# Antibody Fv design against an Algoriphagus carboxypeptidase-like regulatory domain

The target was a carboxypeptidase-like regulatory domain-containing protein from Algoriphagus, possibly just one domain of it.

Target sequence: MDKPTATPIVRGQIINKDASPIIGATVIVEGTTTGTVSDANGFFELDLSLFTKKGVTLMLHYIGKETKSVDLKIIDLPKSLGQIKLKDALLK

Starting Fv, with heavy and light chains each numbered sequentially: VH: QVQLVQSGAEVKKPGASVKLSCKASGFIFTNYAISWVRQAPGQGLEWMGEIITIIDSANYAQKFQGRVTITADTSTSTAYMELSSLRSEDTAVYYCARVPIGNLQSRSSLNKDIFDSWGQGTLVTVSS VL: DIQMTQSPSSLSASVGDKVTITCHASQGIYNALAWYQQKPGKAPKPLIYATSKLQSGVPSRFSGGGSGADYTLTISSLQPEDFATYYCQQRGDSPYTFGQGTKVEIK

Predicted starting complex, target first:
């Protein structure tokens, strides 16, 4: 069934607005327990080989930050999202 | 030291609702999803739904959609499951269980995608 | 929903026997399969995740295998404490359904 292909991995670096890394940010596939956390340099890597749907939504979460959603097509993986800036959450 | 302690047994009439609690201790609550699994007498295990604690997002099996609500209170490390419009076939032991939130596939995956700790179960009896 | 069918529904075995339980998924689940052991009156206990990876503290006589839609749990030499009901669970797609269970009894 499965052919040898590049592993459908998504990568990125989660940063503050001043470009400093955000350590321990949660990256999770919406509606699932599939996820990871950013490392000491803000990098994450998530293997999406279990997903057969055409697309998934990543949720990037960190306390005090506005949660960010990123829509992905599985066919476009492997892919780097580059640097992803999280905005401070608005307190109302 | 990891514990999930559930609320006590309930006896309900058809048409009522029940709300069960599952208090977690000994681990970082937001590192885990909490699922609810039930087991009717003499029957197998049935997955009902889960709460992804860190993002406060619940998923439900379609069979229970519209009747079940799963929530969590991170300040008390407690998950809840409410089941409405109870019927006699809802008589079961209801378990909460945790699963790590993490990567299922990687060269060095630490994500163990299994219910690695379970509550003691709560019997809910629905009878007229 | 992915239907999980275990086989057999029950079996009788003696201490020392090799026991194999199978689990069939109604579609491929990409090795996202867990096994649990349950004794009467107790919550299930985790055995194996990701098809073949042993949960911490599980004896090495337990092993898992399979791929695609077909998976197995093997107990290489049955011990007295292994008489229980065993469940598979697929974790490939929500809802994360269980098999109907396999009861392993003393012959």
């Amino acid at each position: 069934m499965d052919k040898p292909t590049a592993t459908p991995i998504v990568r990125g670096q989660i940063i503050n607005k001043d470009a400093s890394p955000i350590i321990g940010a949660t990256v999770i596939v919406e509606g699932t327990t599939t996820g990871t956390v950013s490392d000491a340099n803000g990098f994450f890597e998530l293997d999406l080989s279990l997903f057969t749907k055409k697309g998934v939504t990543l949720m990037l979460h960190y306390i005090g930050k506005e949660t960010k959603s990123v829509d992905l097509k599985i066919i476009d993986l492997p892919k780097s999202l580059g640097q992803i800036k999280l905005k401070d959450a608005l307190l109302k | 030291q990891v514990q999930l302690v559930q609320s006590g047994a309930e006896v309900k009439k058809p048409g009522a609702s029940v709300k069960l609690s599952c208090k977690a201790s000994g681990f970082i609550f937001t590192n885990y999803a909490i699922s609810w699994v039930r087991q009717a007498p003499g029957q197998g295990l049935e997955w009902m739904g889960e709460i992804i604690t860190i993002i406060d997002s619940a998923n439900y099996a379609q069979k229970f959609q519209g009747r079940v609500t799963i929530t969590a209170d991170t300040s008390t490390s407690t998950a809840y499951m409410e089941l409405s419009s109870l019927r006699s076939e809802d008589t079961a032991v209801y378990y909460c269980a945790r699963v790590p939130i993490g990567n299922l596939q990687s060269r060095s995956s630490l994500n163990k995608d299994i219910f690695d700790s379970w509550g003691q179960g709560t019997l809910v009896t629905v009878s007229s | 929903d992915i239907q999980m069918t275990q086989s057999p529904s029950s079996l009788s075995a003696s201490v020392g026997d090799k026991v194999t339980i199978t689990c069939h998924a109604s579609q491929g689940i990409y090795n996202a399969l867990a096994w649990y052991q349950q004794k009467p009156g107790k919550a299930p206990k985790p055995l194996i995740y990701a098809t073949s990876k042993l949960q911490s503290g599980v004896p090495s006589r337990f092993s898992g295998g399979g791929s695609g839609a077909d998976y197995t749990l093997t107990i290489s030499s049955l011990q007295p404490e292994d008489f229980a009901t065993y469940y598979c669970q697929q974790r490939g797609d929500s809802p994360y359904t269980f098999g109907q269970g396999t009861k392993v009894e003393i012959k």

All structures and binding effects described here came from prediction, and none was measured in a laboratory.

## CDR-H3, CDR-L1 and their neighbours

The first variant was heavy Asn103→Gly + light Tyr30→Lys. The asparagine had shared a backbone hydrogen bond with target Gly35, and the tyrosine had rested against target Thr52. The pair was predicted to boost binding and became the best design so far. Lys30 hydrogen-bonded to the backbone of target Ser49 and Phe51 and lay against Leu50, while Gly103 only grazed the target. Heavy Leu104 reached target Thr26, and heavy Arg107 lost its salt bridge to target Glu45. Lysine suits exposed loop carbonyls, although neither mutation was tested alone.

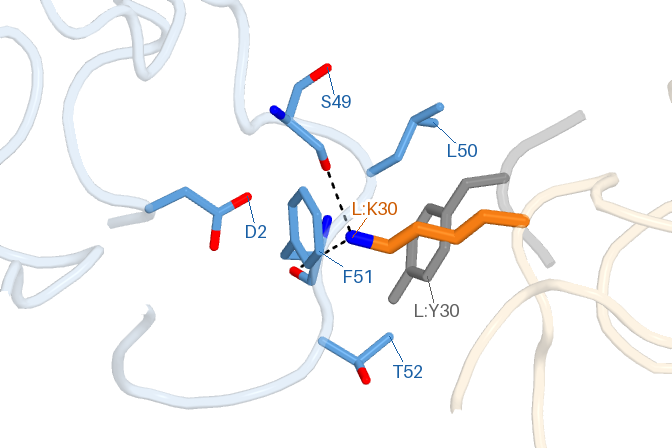
Light Tyr30→Lys beside target Ser49, Leu50, Phe51 and Thr52, with the old side chain gray, the new one orange and target residues blue. These views use one predicted model apiece and draw its polar contacts as dashes; a bond that most other predictions lack is treated as absent in the text.

Heavy Ile101→Val shortened a side chain that lay on target Ile28. Predicted affinity held steady, and the mutation was set aside. Valine touched both Ile28 and Thr33 of the target, and heavy Asp113 gained a hydrogen bond to Thr33, but heavy Ile54 left target Thr26. These changes may have cancelled out.

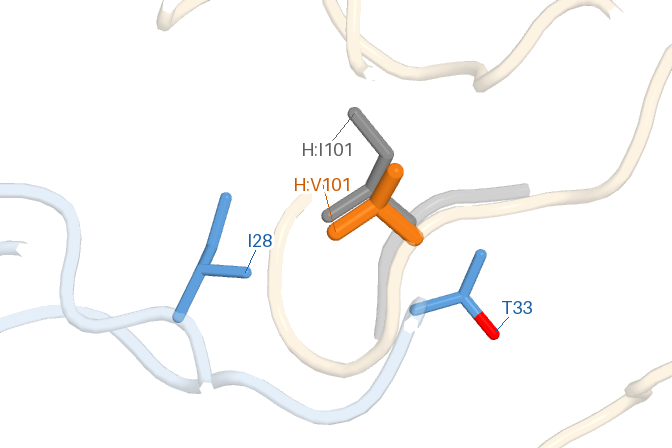
Heavy Ile101→Val with target Ile28 and Thr33.

In heavy Gly102→Tyr + light Tyr96→Leu, the glycine had been bonded backbone to backbone with target Thr33, and the tyrosine had brushed target Gly31 and Thr32. This variant was expected to reduce affinity and was dropped. Tyr102 made backbone bonds to target Thr33 and Gly35 and leaned on Thr34, but Leu96 had no stable contact, and heavy Ile54 lost target Thr26 and His61. That lost packing may have outweighed the gains.

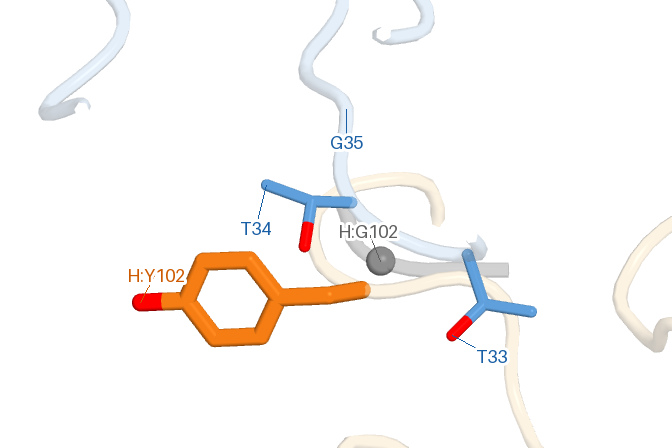
Heavy Gly102→Tyr with target Thr33, Thr34 and Gly35.

Next came heavy Ile52→Val + Ser57→Lys + Ile101→Val. Ile52 had skimmed target Ile28, Thr32 and Thr33, Ser57 had skimmed target Glu30, and Ile101 sat on target Ile28. Predicted affinity increased, and all three were carried forward. Lys57 formed a salt bridge with Glu30, Val101 again added Thr33, and Val52 stayed peripheral. Charge pairing was a plausible contributor, but this variant could not separate it from the trimming of two isoleucines.

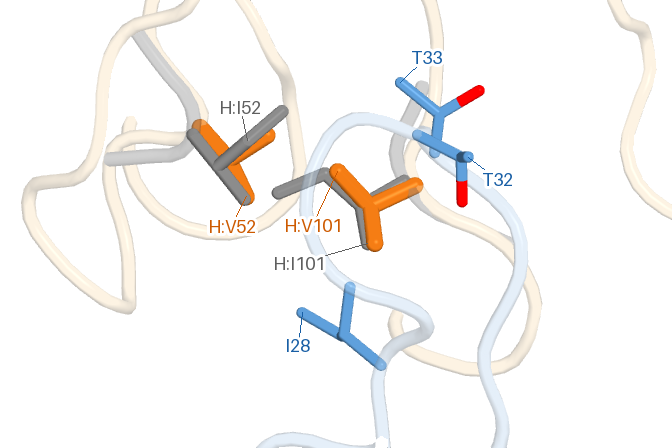
Heavy Ile101→Val and Ile52→Val with target Ile28, Thr32 and Thr33.

Heavy Gly102→Ser added a small side chain at the backbone link to target Thr33. Predicted binding was essentially unchanged, so glycine stayed. Serine bonded to the backbone of target Thr33 and Gly35 through both its main chain and its hydroxyl, perhaps only replacing bonds those groups would otherwise make with water.

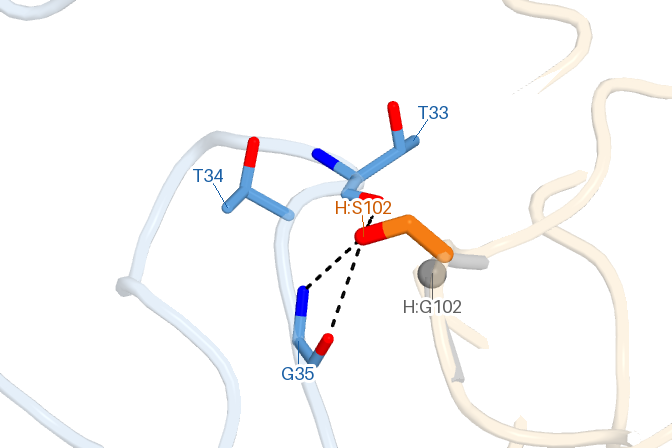
Heavy Gly102→Ser with target Thr33, Thr34 and Gly35.

## CDR-L3 and the heavy-chain loops

Light Gly92→Gln + Tyr96→Phe altered a glycine with no stable target contact and a tyrosine by then hydrogen-bonded to the backbone of target Gly31. Predicted affinity stayed level, and neither was kept. Gln92 bonded to the backbone of target Leu50, but Phe96 lacked the hydroxyl to bond with Gly31, and light Lys30 lost its bond to target Phe51. The result looked like an exchange of polar contacts.

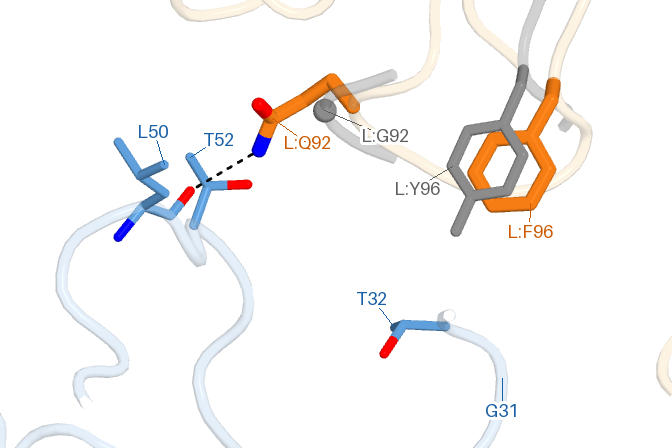
Light Gly92→Gln and Tyr96→Phe with target Gly31, Thr32, Leu50 and Thr52.

Heavy Asn59→Asp + light Asp93→Tyr changed an asparagine resting on target Gly31 and an aspartate salt-bridged to target Lys53. The combination was predicted to diminish binding sharply and was discarded. Tyr93 traded the salt bridge for a hydrogen bond to target Thr52, Asp59 hardly reached Gly31, and light Lys30 again lost target Phe51. Breaking an ion pair and placing an acid in the vicinity of target Glu30 could both have cost affinity.

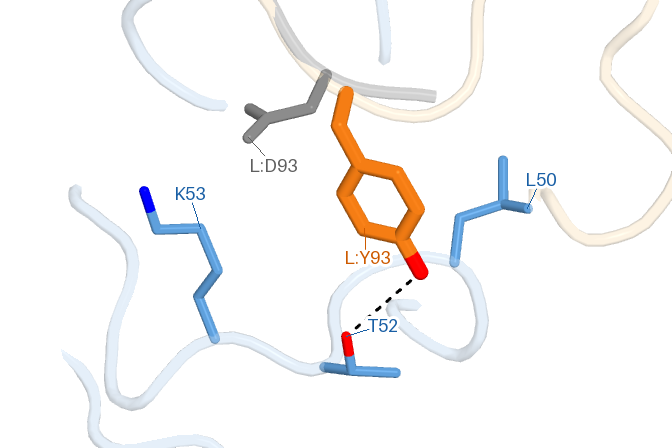
Light Asp93→Tyr with target Leu50, Thr52 and Lys53.

Heavy Val52→Ile + Gly102→Pro replaced a valine that grazed target Ile28 and Thr32, and the glycine bonded to target Thr33. Predicted affinity decreased steeply, and the variant was rejected. Ile52 made only faint contacts, while Pro102 touched target Gly35 but lost the Thr33 bond. Proline has no amide hydrogen and restricts the backbone, making it the likelier cause.

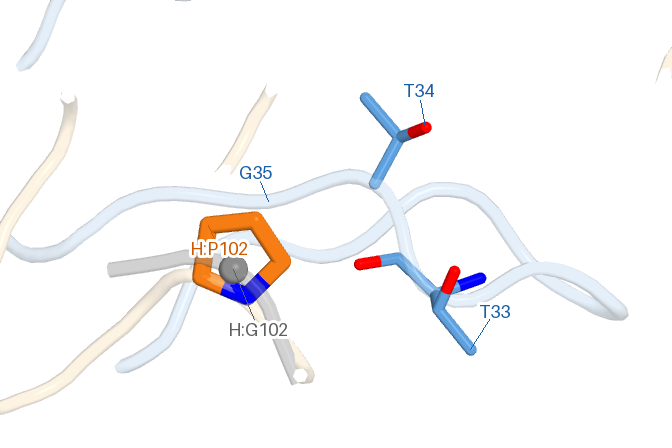
Heavy Gly102→Pro with target Thr33, Thr34 and Gly35.

Before heavy Arg107→Pro + light Ala32→Val, the arginine lay against target Val37 and the alanine had no lasting contact. The pair was expected to enhance affinity and became the best design so far. Pro107 only skimmed Val37, Val32 brushed target Leu50, and light Lys30 lost its bond to target Phe51. The contacts did not explain the gain. Stiffening CDR-H3, or removing a positive charge that had started close to target Arg11, might have helped.

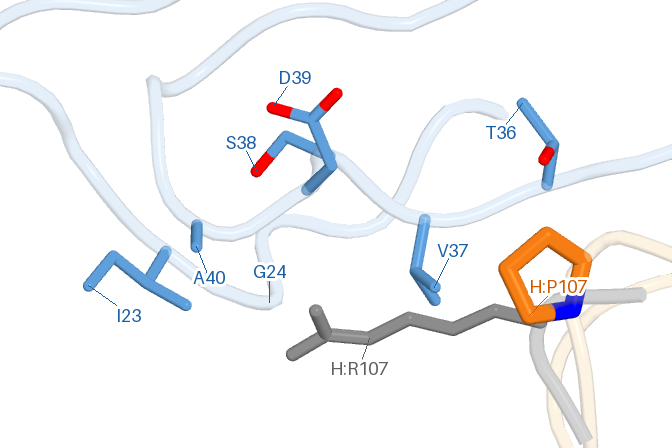
Heavy Arg107→Pro near target Ile23, Gly24 and the stretch from Thr36 to Ala40.

## CDR-H2 and CDR-H3 against the target strands

Heavy Lys57→Ser reverted the residue salt-bridged to target Glu30. The predicted effect on binding was negligible, and lysine remained. Serine made only glancing contact with target Glu30 and Gly31. The bridge thus seemed dispensable here, which weakened it as an explanation for the earlier triple mutant's gain.

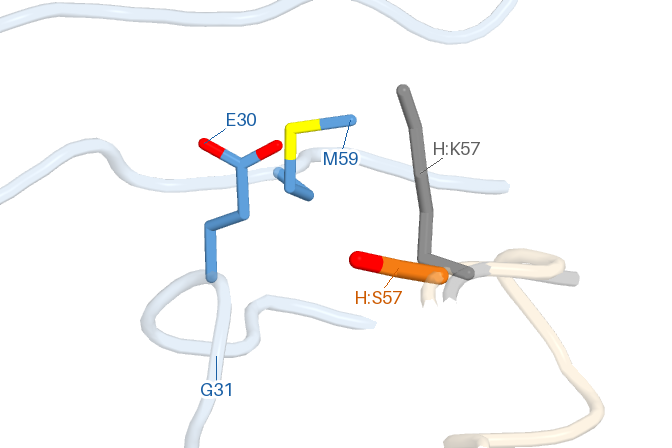
Heavy Lys57→Ser with target Glu30, Gly31 and Met59.

Heavy Ile54→Gln put a polar side chain where isoleucine had packed against target Thr26 and His61. It was predicted to diminish binding and was not retained. Glutamine kept both contacts and added target Ile28, which heavy Val52 and Leu104 also reached. More contact was not enough, probably because a polar amide is costly to bury against this largely nonpolar patch.

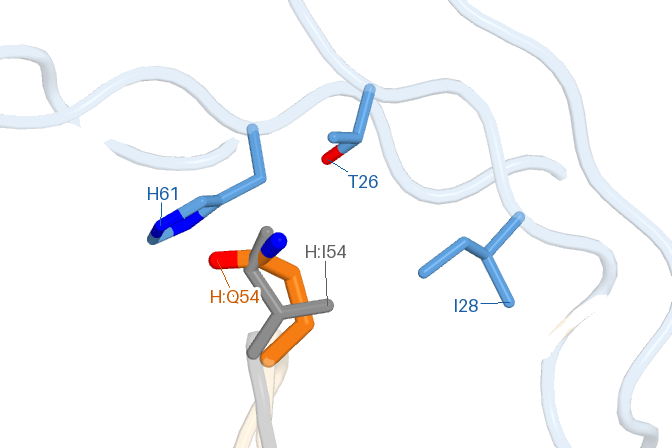
Heavy Ile54→Gln with target Thr26, Ile28 and His61.

Heavy Gly103→Asp + Asp113→Pro changed a glycine that skimmed target Gly35, Thr36 and Val37, and the aspartate hydrogen-bonded to target Thr33. Predicted affinity decreased, so both were dropped. Asp103 just grazed Gly35, and Pro113 made no stable contact. The lost bond or an altered CDR-H3 shape could have been responsible.

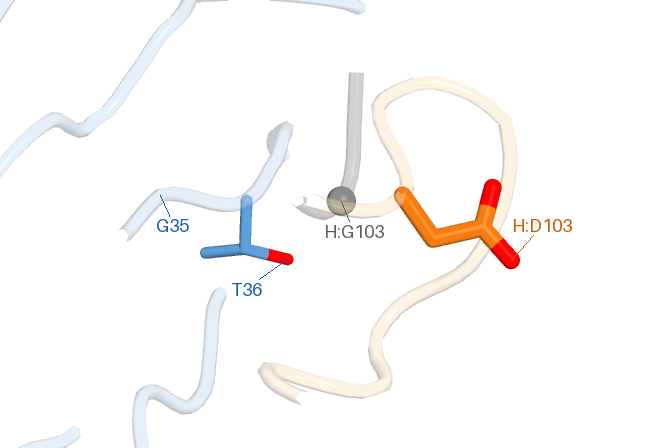
Heavy Gly103→Asp with target Gly35 and Thr36.

## CDR-L3 and the target loops

Light Gly92→Gln was then tried alone, at a position still lacking a stable contact. It was expected to enhance affinity and joined the best design so far. Glutamine again hydrogen-bonded to the backbone of target Leu50, this time with no other bond lost, which likely accounted for the gain.

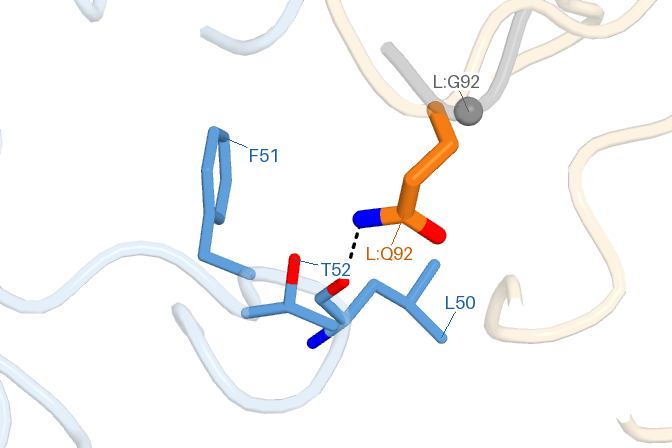
Light Gly92→Gln with target Leu50, Phe51 and Thr52.

Light Arg91→Pro replaced a residue that only brushed target Thr33. Predicted affinity decreased greatly, and arginine stayed. Proline had no stable target contact. Although light Val32 settled onto target Leu50, light Gln92 lost its bond to that residue and heavy Asp113 lost its bond to Thr33. Arg91 may have supported both loops, or proline may have distorted CDR-L3.

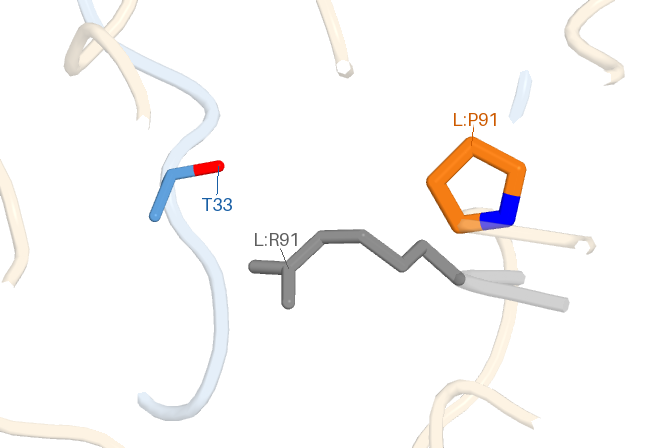
Light Arg91→Pro with target Thr33.

Light Tyr96→Phe removed the hydroxyl bonded to the backbone of target Gly31. It was expected to leave affinity about the same and was not adopted. Phenylalanine barely reached Gly31, suggesting that the bond was worth little. Its loss alone therefore did not readily explain why Gln92 had shown no benefit in the earlier design.

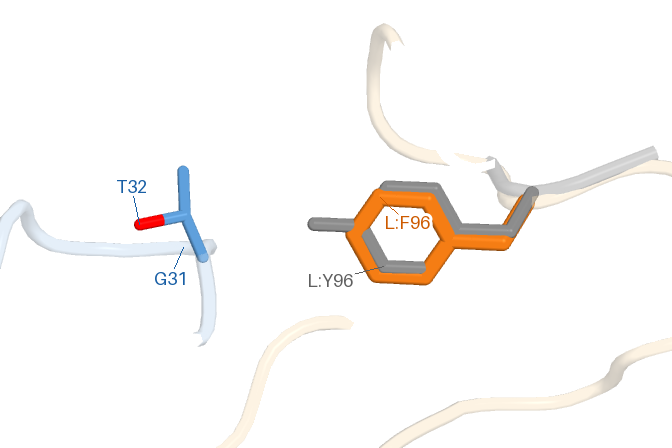
Light Tyr96→Phe with target Gly31 and Thr32.

## CDR-H2 at target Ile28 and His61

Heavy Ile54→Tyr + Ile55→Asn replaced two neighbouring isoleucines. Ile54 had packed on target Thr26 and His61, with a backbone hydrogen bond to His61, while Ile55 covered target Ile28, Met59 and His61. The variant was predicted to diminish binding severely and was rejected. The pose shifted, leaving Tyr54 on target His61 and Thr67 and Asn55 scarcely touching Met59. New contacts formed elsewhere, but heavy Lys57, Gly102 and Asp113 lost their links to target Glu30, Gly35 and Thr33, respectively. The isoleucines had probably anchored the Fv's orientation.

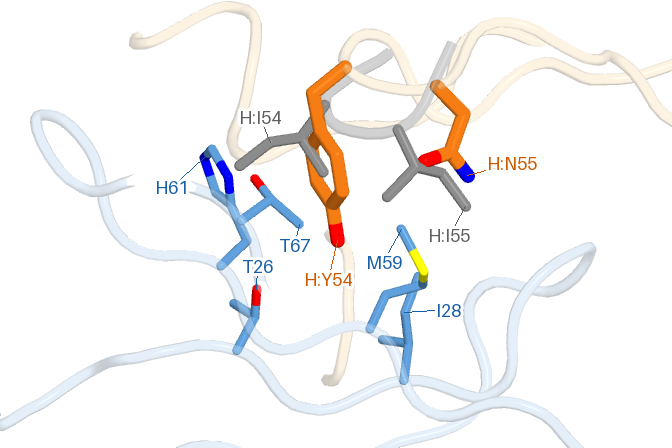
Heavy Ile54→Tyr and Ile55→Asn with target Thr26, Ile28, Met59, His61 and Thr67, with the old binder superposed on the new pose.

## The resulting design and what the target favored

The best design overall carried heavy Ile52→Val + Ser57→Lys + Ile101→Val + Asn103→Gly + Arg107→Pro and light Tyr30→Lys + Ala32→Val + Gly92→Gln. Its predicted affinity was far above that of the starting Fv, and its interface was modelled with confidence.

Final sequence: VH: QVQLVQSGAEVKKPGASVKLSCKASGFIFTNYAISWVRQAPGQGLEWMGEIVTIIDKANYAQKFQGRVTITADTSTSTAYMELSSLRSEDTAVYYCARVPVGGLQSPSSLNKDIFDSWGQGTLVTVSS VL: DIQMTQSPSSLSASVGDKVTITCHASQGIKNVLAWYQQKPGKAPKPLIYATSKLQSGVPSRFSGGGSGADYTLTISSLQPEDFATYYCQQRQDSPYTFGQGTKVEIK

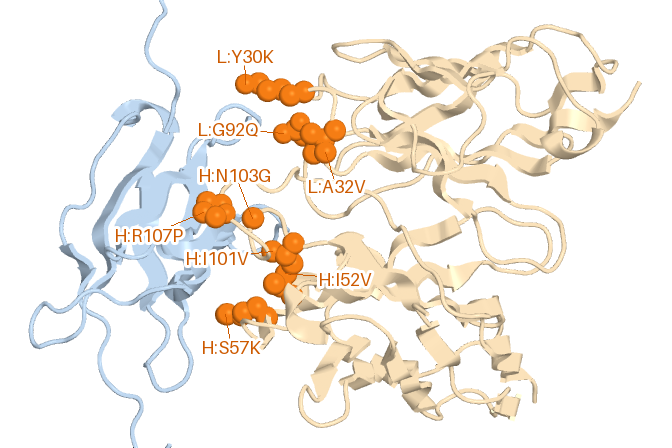
The whole final complex, with the target pale blue, the binder pale orange and side chains that differ from the start as orange spheres.

The predictions favored branched aliphatic side chains over target Thr26, Ile28, Met59 and His61, supplied by isoleucines at heavy 54 and 55 and valine or isoleucine at heavy 101. Target Thr33 and Gly35 were served by backbone bonds from glycine or serine at heavy 102, supported by heavy Asp113. The target loop from Ser49 to Lys53 suited hydrogen-bond donors at light 30 and 92 and an acid at light 93, with the clearest evidence for Gln92.

The heavy Lys57 salt bridge and the light Tyr96 hydroxyl each appeared optional. The predictions argued against glutamine at heavy 54 and proline at light 91. From combined mutations only, they also cautioned against replacing both heavy Ile54 and Ile55, removing light Asp93, or placing proline at heavy 102 or 113, although it was accepted at heavy 107.